Substitutions in a nanobody against a type 1 glutamine amidotransferase

The target is a type 1 glutamine amidotransferase from Weizmannia acidilactici.

Target sequence: MNIETEIGWFPVRFTEESLHHPYFKTFQASPDVLHWHGDTFTIPDGAVVLASSEACKNQAFLYGTNIVAFQFHPEVTEKIFQNFLIHAKEDLQLTGTYIQNEETMHAKMPDLSEIRRQFTAFLNAFSLSR

Starting nanobody, numbered sequentially rather than by an antibody scheme: QVQLVESGGGLVQAGGSLKVSCAASGRTSSILIMAWFRQAPGKEREFVSGIFLDGNPDYADSVKGRFTISRDNTKNTVSLQMDSLKPEDTAVYYCAAIAGFPGLGGGIILLNYWGQGTQVTVSS

Backbone model:
């Protein structure tokens, strides 16, 4: 399992299978999303991996019908982003290929309303998933 | 963990009104969306209405203009006011929630929660 620290706005790539999945087709194929992690989750046996990035092979999985994990933060709002900057301030001292400094993160912030629309559509589909 | 309990179901005449409510307990600060689904006999469960953390409501086309969803975050309840009821609104109404929790390595884990349902019957 490849893992590099990701802090900032980077694309994830949904797999071809996920682009046709009822939950995950609500996302564009390679959205720019907020990352803030140095570790990654252990993939449970039987889980389906649905997204990756250059820095991290396991960006999303589905376990059963009712557990979804993202290694990124599709729930992000401006306030949530500011909370990361405040409460994880120590991480801003890190450097790395996939680590943006605070200035870069502000400059590269995508349209959060579009991320919100895609995530909302995902949540609606996930609610129907019975 | 999150638990959901519905109330307010019952029998009502066509054209009448009914209000169903859902109380959430447990780790309610983690709830991102609360929604109502319904399932009529012999049919698949369908979305009725949902309300997001920011208070924006959404409705299925079949209930727009007749049903109103509201959420009281201080009491962690979501309610569905159902007006101009029709016999085709007869169903078990289920409360649902999606909660988000911090992932072990970062990110977010999403879980679905469901209530047990409350019967709404609209007589013709």
């Amino acid at each position: 399992m490849n893992i590099e620290t990701e802090i900032g706005w980077f694309p994830v790539r949904f797999t071809e299978e996920s682009l046709h999945h009822p939950y995950f087709k609500t996302f564009q194929a390679s959205p720019d999303v907020l990352h803030w992690h140095g570790d990654t989750f252990t993939i449970p046996d039987g889980a389906v991996v649905l997204a990756s990035s250059e820095a991290c092979k396991n960006q999303a999985f589905l376990y059963g019908t009712n557990i979804v994990a993202f290694q990124f933060h599709p729930e992000v709002t401006e306030k949530i982003f500011q909370n990361f900057l405040i409460h994880a301030k120590e991480d801003l001292q890190l450097t790395g290929t996939y680590i943006q400094n605070e200035e870069t993160m502000h400059a590269k912030m995508p349209d959060l309303s579009e991320i919100r629309r895609q995530f909302t559509a995902f949540l609606n589909a996930f609610s129907l998933s019975r | 963990q999150v638990q959901l309990v519905e109330s307010g179901g019952g029998l009502v005449q066509a054209g009448g009104s009914l209000k169903v409510s859902c109380a959430a307990s447990g780790r309610t600060s983690s709830i991102l969306i609360m929604a109502w689904f319904r399932q009529a006999p012999g049919k698949e469960r369908e979305f009725v209405s949902g309300i997001f953390l920011d208070g924006n409501p959404d409705y299925a086309d079949s209930v727009k203009g007749r049903f109103t969803i509201s959420r009281d975050n201080t009491k962690n309840t979501v309610s569905l006011q159902m007006d101009s009821l029709k016999p085709e609104d007869t169903a078990v109404y289920y409360c649902a929630a999606i909660a988000g929790f911090p992932g072990l390595g970062g990110g977010i884990i999403l879980l679905n929660y469901w209530g047990q349902g409350t019967q709404v019957t609209v007589s013709s």

All structures and outcomes here are computed predictions, and none has been tested by experiment.

1. Q: The starting nanobody is the first template. What does I33Y, in CDR1, do?

A: It is predicted to bind better. Isoleucine only grazes the target's N124 and S127, whereas tyrosine rests against L123 in the same helix, probably because its ring reaches farther. The binder's F47 and F52 also gain contacts along this helix. I33Y joins the template.

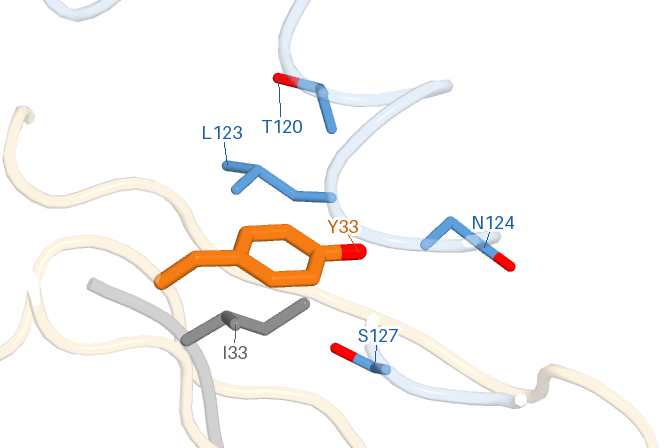
I33Y is shown near target T120, L123, N124 and S127, with the old side chain gray, the new one orange and the target's residues blue. Dashes in these pictures mark polar contacts in a single prediction; the text follows the consensus of the predictions, so the two can differ.

2. Q: How does F52Y, in CDR2, fare?

A: Predicted affinity rises. Phenylalanine touches the target's E75, R116, F119 and L123. Tyrosine keeps R116 and L123 and adds a hydrogen bond to T120, while the binder's Y33 gains one to target N124. The hydroxyl seems to suit a helix face that mixes polar and nonpolar groups. F52Y is carried forward.

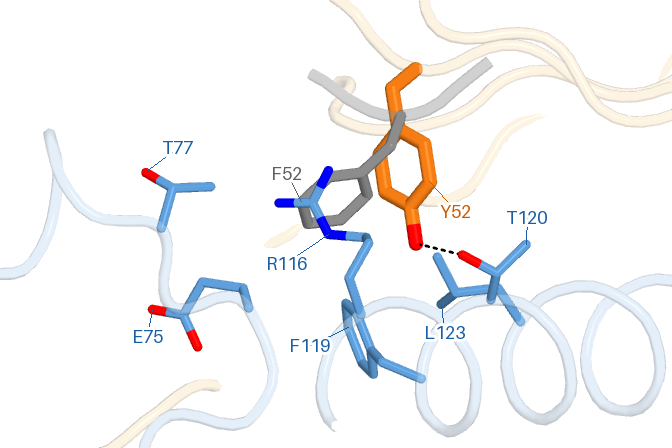
F52Y is shown with target E75, T77, R116, F119, T120 and L123.

3. Q: What follows from A99L, in CDR3?

A: Predicted binding is essentially unchanged. Neither alanine nor leucine has a lasting contact with the target, so the added bulk apparently has nothing there to bury. The template keeps A99.

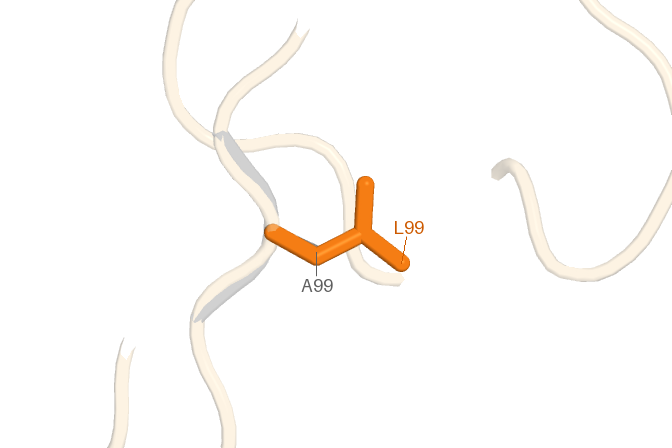
A99L is shown with no target residue close enough to draw.

4. Q: What is the effect of G105S, in CDR3?

A: It is computed to be about neutral. Serine preserves glycine's backbone hydrogen bond to the target's Q71, touches D39 and T40, and hydrogen-bonds to the T40 backbone. The contacts do not explain why these additions bring no gain. The template stands.

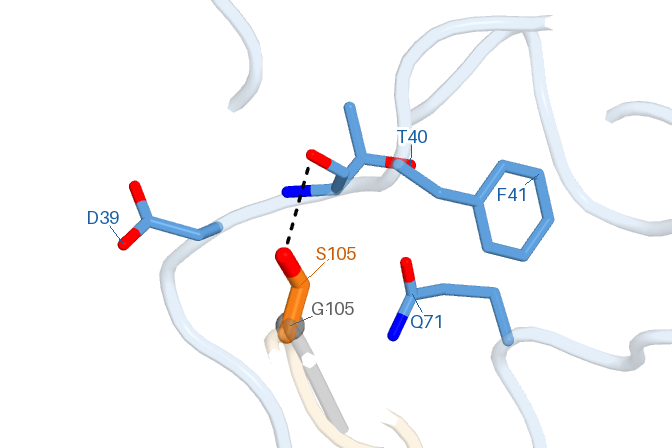
G105S is shown with target D39, T40, F41 and Q71.

5. Q: How does S30N+I98L+G105P+N112L, spanning CDR1 and CDR3, compare?

A: It is predicted to bind far worse, and its placement on the target is uncertain. In the template, S30 is off the interface and I98 lies against the target's L123, F126 and S127. G105 bonds to target Q71 through its backbone, and N112 to the backbones of target N66 and F126. Proline lacks a backbone NH and leucine a polar side chain, so either could disrupt these bonds, but no single cause is isolated. The set is dropped.

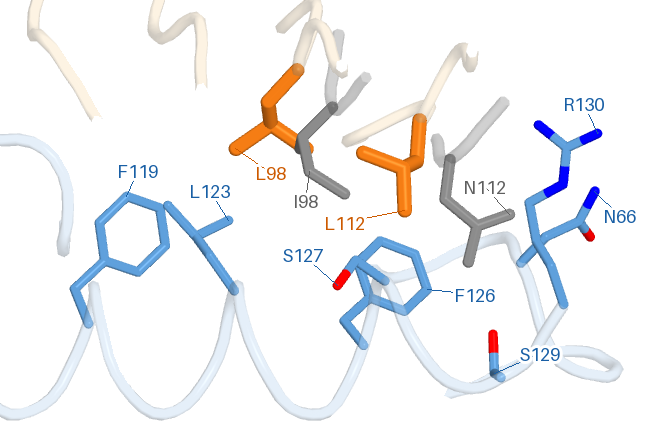
N112L and I98L are shown with target N66, F119, L123, F126, S127, S129 and R130.

6. Q: What happens with Y52W+A96F+G107K+I108P, in CDR2 and CDR3?

A: Predicted affinity falls steeply, with no reliable model of the complex. The template's I108 pairs its backbone with the target's F70, an arrangement proline could break. Tryptophan removes the Y52 hydroxyl, and large side chains replace A96, near target S127, and G107, whose backbone bonds to target H73. Any of these might contribute, and none is kept.

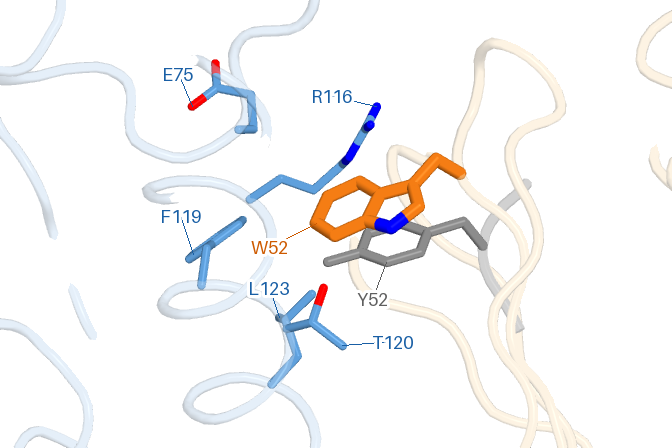
Y52W is shown with target E75, R116, F119, T120 and L123.

7. Q: What does Y52E do in CDR2?

A: It is computed to be unfavorable. Glutamate forms a salt bridge with the target's R116 and still hydrogen-bonds to T120, but loses tyrosine's contact with L123. An exposed charge pair probably cannot replace a ring covering the helix. Y52 stays.

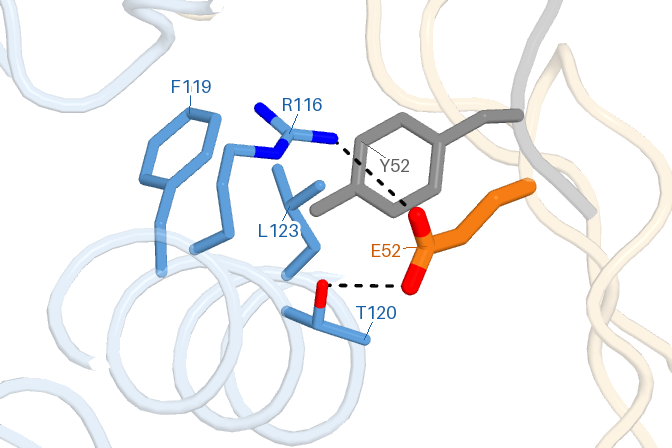
Y52E is shown with target R116, F119, T120 and L123.

8. Q: How does Y33F+G105F+G107R+L110M, in CDR1 and CDR3, fare?

A: The design is predicted to bind much worse, and its position is too doubtful to assign contacts. Phenylalanine cannot make Y33's hydrogen bond to the target's N124. Replacing two glycines may crowd the loop beside target Q71 and H73, and methionine may fit differently where L110 nestles among target F70, F119 and F122. These effects cannot be separated, and the template is retained.

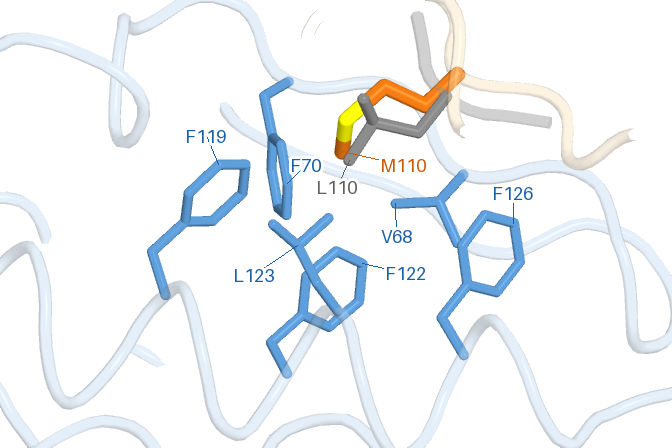
L110M is shown with target V68, F70, F119, F122, L123 and F126.

9. Q: What comes of L53S+D58V+G103S+G105S, in CDR2 and CDR3?

A: The combination is computed to be favorable. V58 settles against the target's T120, which aspartate only brushed, plausibly meeting the threonine's methyl group. S105 touches target D39 and T40 and adds side-chain hydrogen bonding to Q71, while neighboring backbone bonds rearrange. Positions 53 and 103 remain off the interface. G105S alone was neutral, so the gain probably involves the others, though none can be singled out. All four enter the template.

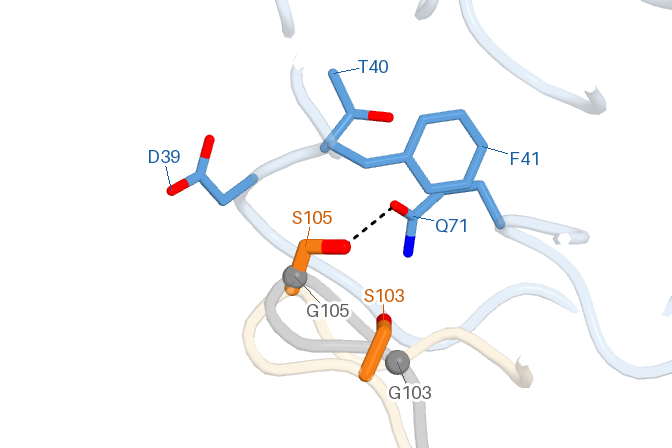
G105S and G103S are shown with target D39, T40, F41 and Q71.

10. Q: What is the result of P57T+A99L+L104P+L111S, in CDR2 and CDR3?

A: Predicted affinity rises. Positions 57, 99 and 104 make no persistent target contact before or after, and S111 gives up leucine's packing against the target's I67, so direct contacts do not explain the gain. Elsewhere, binder G106 switches its backbone bond from target H73 to Q71, I108 regains target P74, and N112 pairs with the backbone of target N66. CDR3 may simply be better seated. The whole set is carried forward.

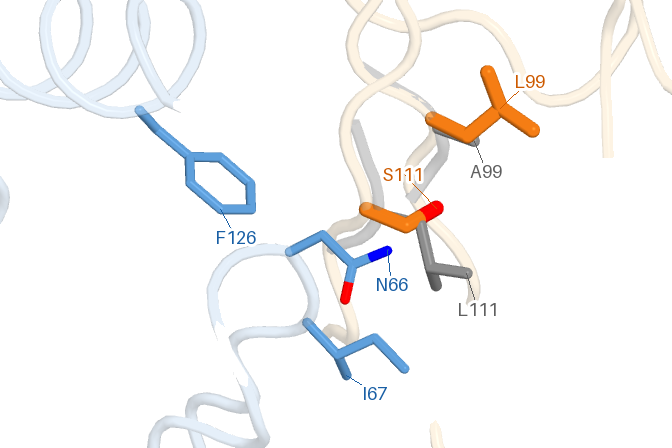
L111S and A99L are shown with target N66, I67 and F126.

11. Q: How does Y33L, in CDR1, compare with the template?

A: It is predicted to bind far worse. Leucine still touches the target's L123 but loses both packing and hydrogen bonding with N124, and CDR3 loses contacts with target Q71 and P74. As with the original isoleucine, an aliphatic side chain seems to lack the reach and polar tip this site favors. Y33 remains.

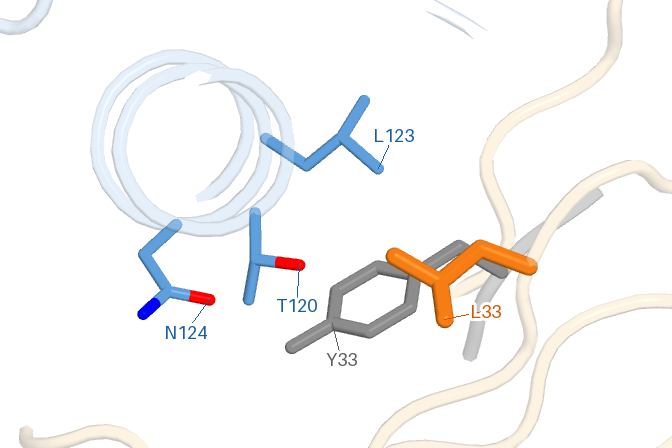
Y33L is shown with target T120, L123 and N124.

12. Q: What happens with Y52Q, in CDR2?

A: Predicted affinity falls sharply. Glutamine hydrogen-bonds to the target's R116 and T120 and touches L123, but tyrosine's packing against R116 and F119 disappears. The binder's L32 also loses target F119. Glutamate and glutamine both keep the T120 bond yet trail tyrosine, as does phenylalanine without it, suggesting that ring and hydroxyl both matter. The template keeps Y52.

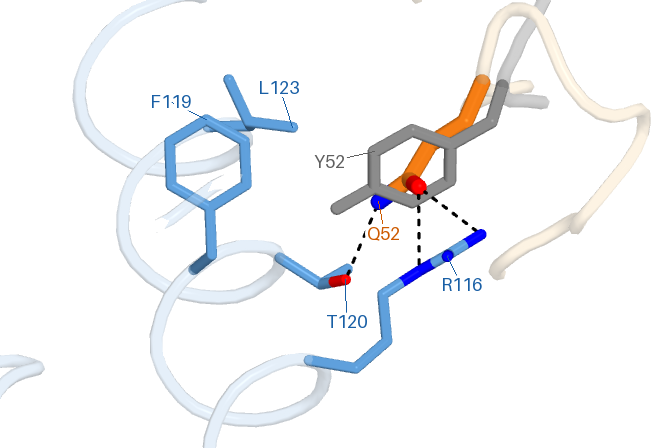
Y52Q is shown with target R116, F119, T120 and L123.

13. Q: What is the effect of V58Y, in CDR2?

A: Predicted affinity holds about level. Tyrosine leans on the target's T120 just as valine does, and the binder's Y33 now touches that residue too. The larger ring finds no new partner, which may be why it adds little. V58 stays.

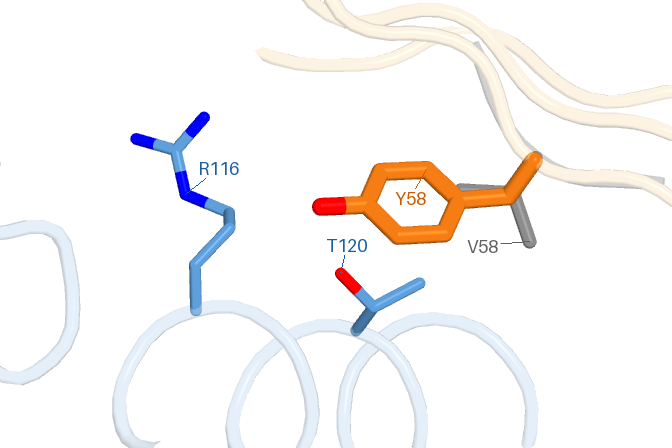
V58Y is shown with target R116 and T120.

14. Q: What follows from Y33T+D54G+N56S+S105P, across all three CDRs?

A: It is computed to be strongly unfavorable, and no trustworthy binding arrangement emerges. The set removes Y33's ring from beside the target's L123 and N124, D54's salt bridge to target R116, and S105's hydroxyl near target Q71. N56 only skims target R116. Several losses could add up, but their shares are unknown. The template is unchanged.

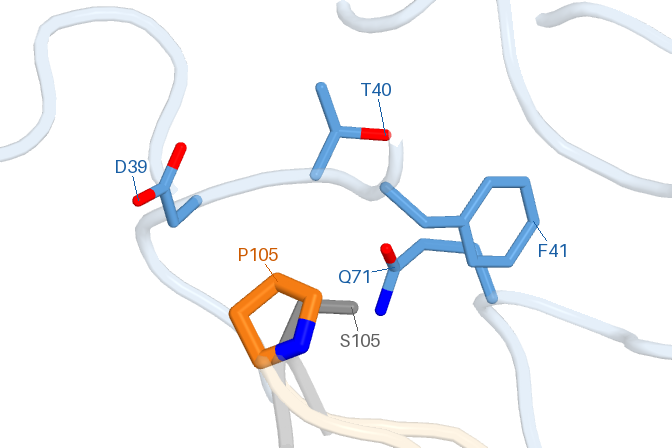
S105P is shown with target D39, T40, F41 and Q71.

15. Q: How does I98F+I108F+L110M+S111W, all in CDR3, fare?

A: This design is predicted to bind much worse. F98 adds a contact with the target's S127, M110 with L123, and W111 with I67. However, F108 keeps its backbone bond to target F70 while losing isoleucine's packing against F70, P74 and E75, and binder N112 separates from target N66. The bulkier residues may collectively unseat the loop. The set is discarded.

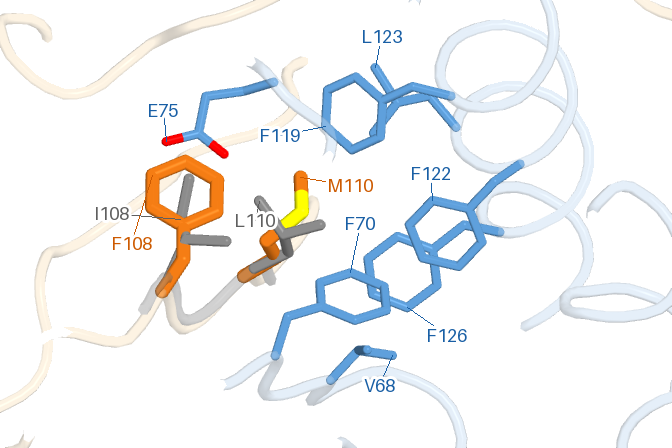
L110M and I108F are shown with target V68, F70, E75, F119, F122, L123 and F126.

The best design is the template from trial 10, carrying I33Y+F52Y+L53S+P57T+D58V+A99L+G103S+L104P+G105S+L111S. It is predicted to bind far better than the starting nanobody, with a confidently modelled interface.

Final sequence: QVQLVESGGGLVQAGGSLKVSCAASGRTSSILYMAWFRQAPGKEREFVSGIYSDGNTVYADSVKGRFTISRDNTKNTVSLQMDSLKPEDTAVYYCAAILGFPSPSGGIILSNYWGQGTQVTVSS

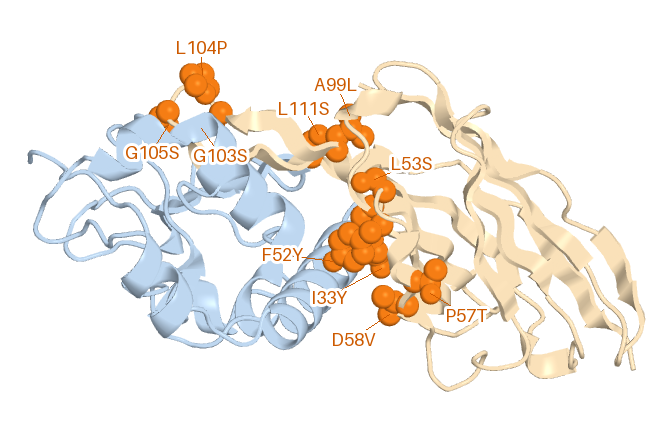
The final complex is shown with the target pale blue, the binder pale orange and the side chains that differ from the start as orange spheres.

Along the target helix from R116 to L128, the predictions favor rings with polar tips. The clearest evidence is for binder Y33, against target L123 and N124, and binder Y52, against target R116, F119 and L123 with a hydrogen bond to T120. Binder D54 pairs with target R116, L32 and I98 add nonpolar cover, and valine or tyrosine serves at 58. Framework residues F37, F47 and W114 meet the helix's far end.

Along the target strand from N66 to F70, the favored designs pair backbones through binder I108, L110 and N112, with L110 tucked among target phenylalanines and small residues at 105 to 107 beside the Q71 loop. These preferences are less certain, since most were tested only in combination.

The predictions argue against aliphatic residues at binder position 33 and against trading the ring at 52 for a flexible polar side chain. More tentatively, they disfavor proline at 105 or 108 and added bulk throughout the contacting stretch of CDR3.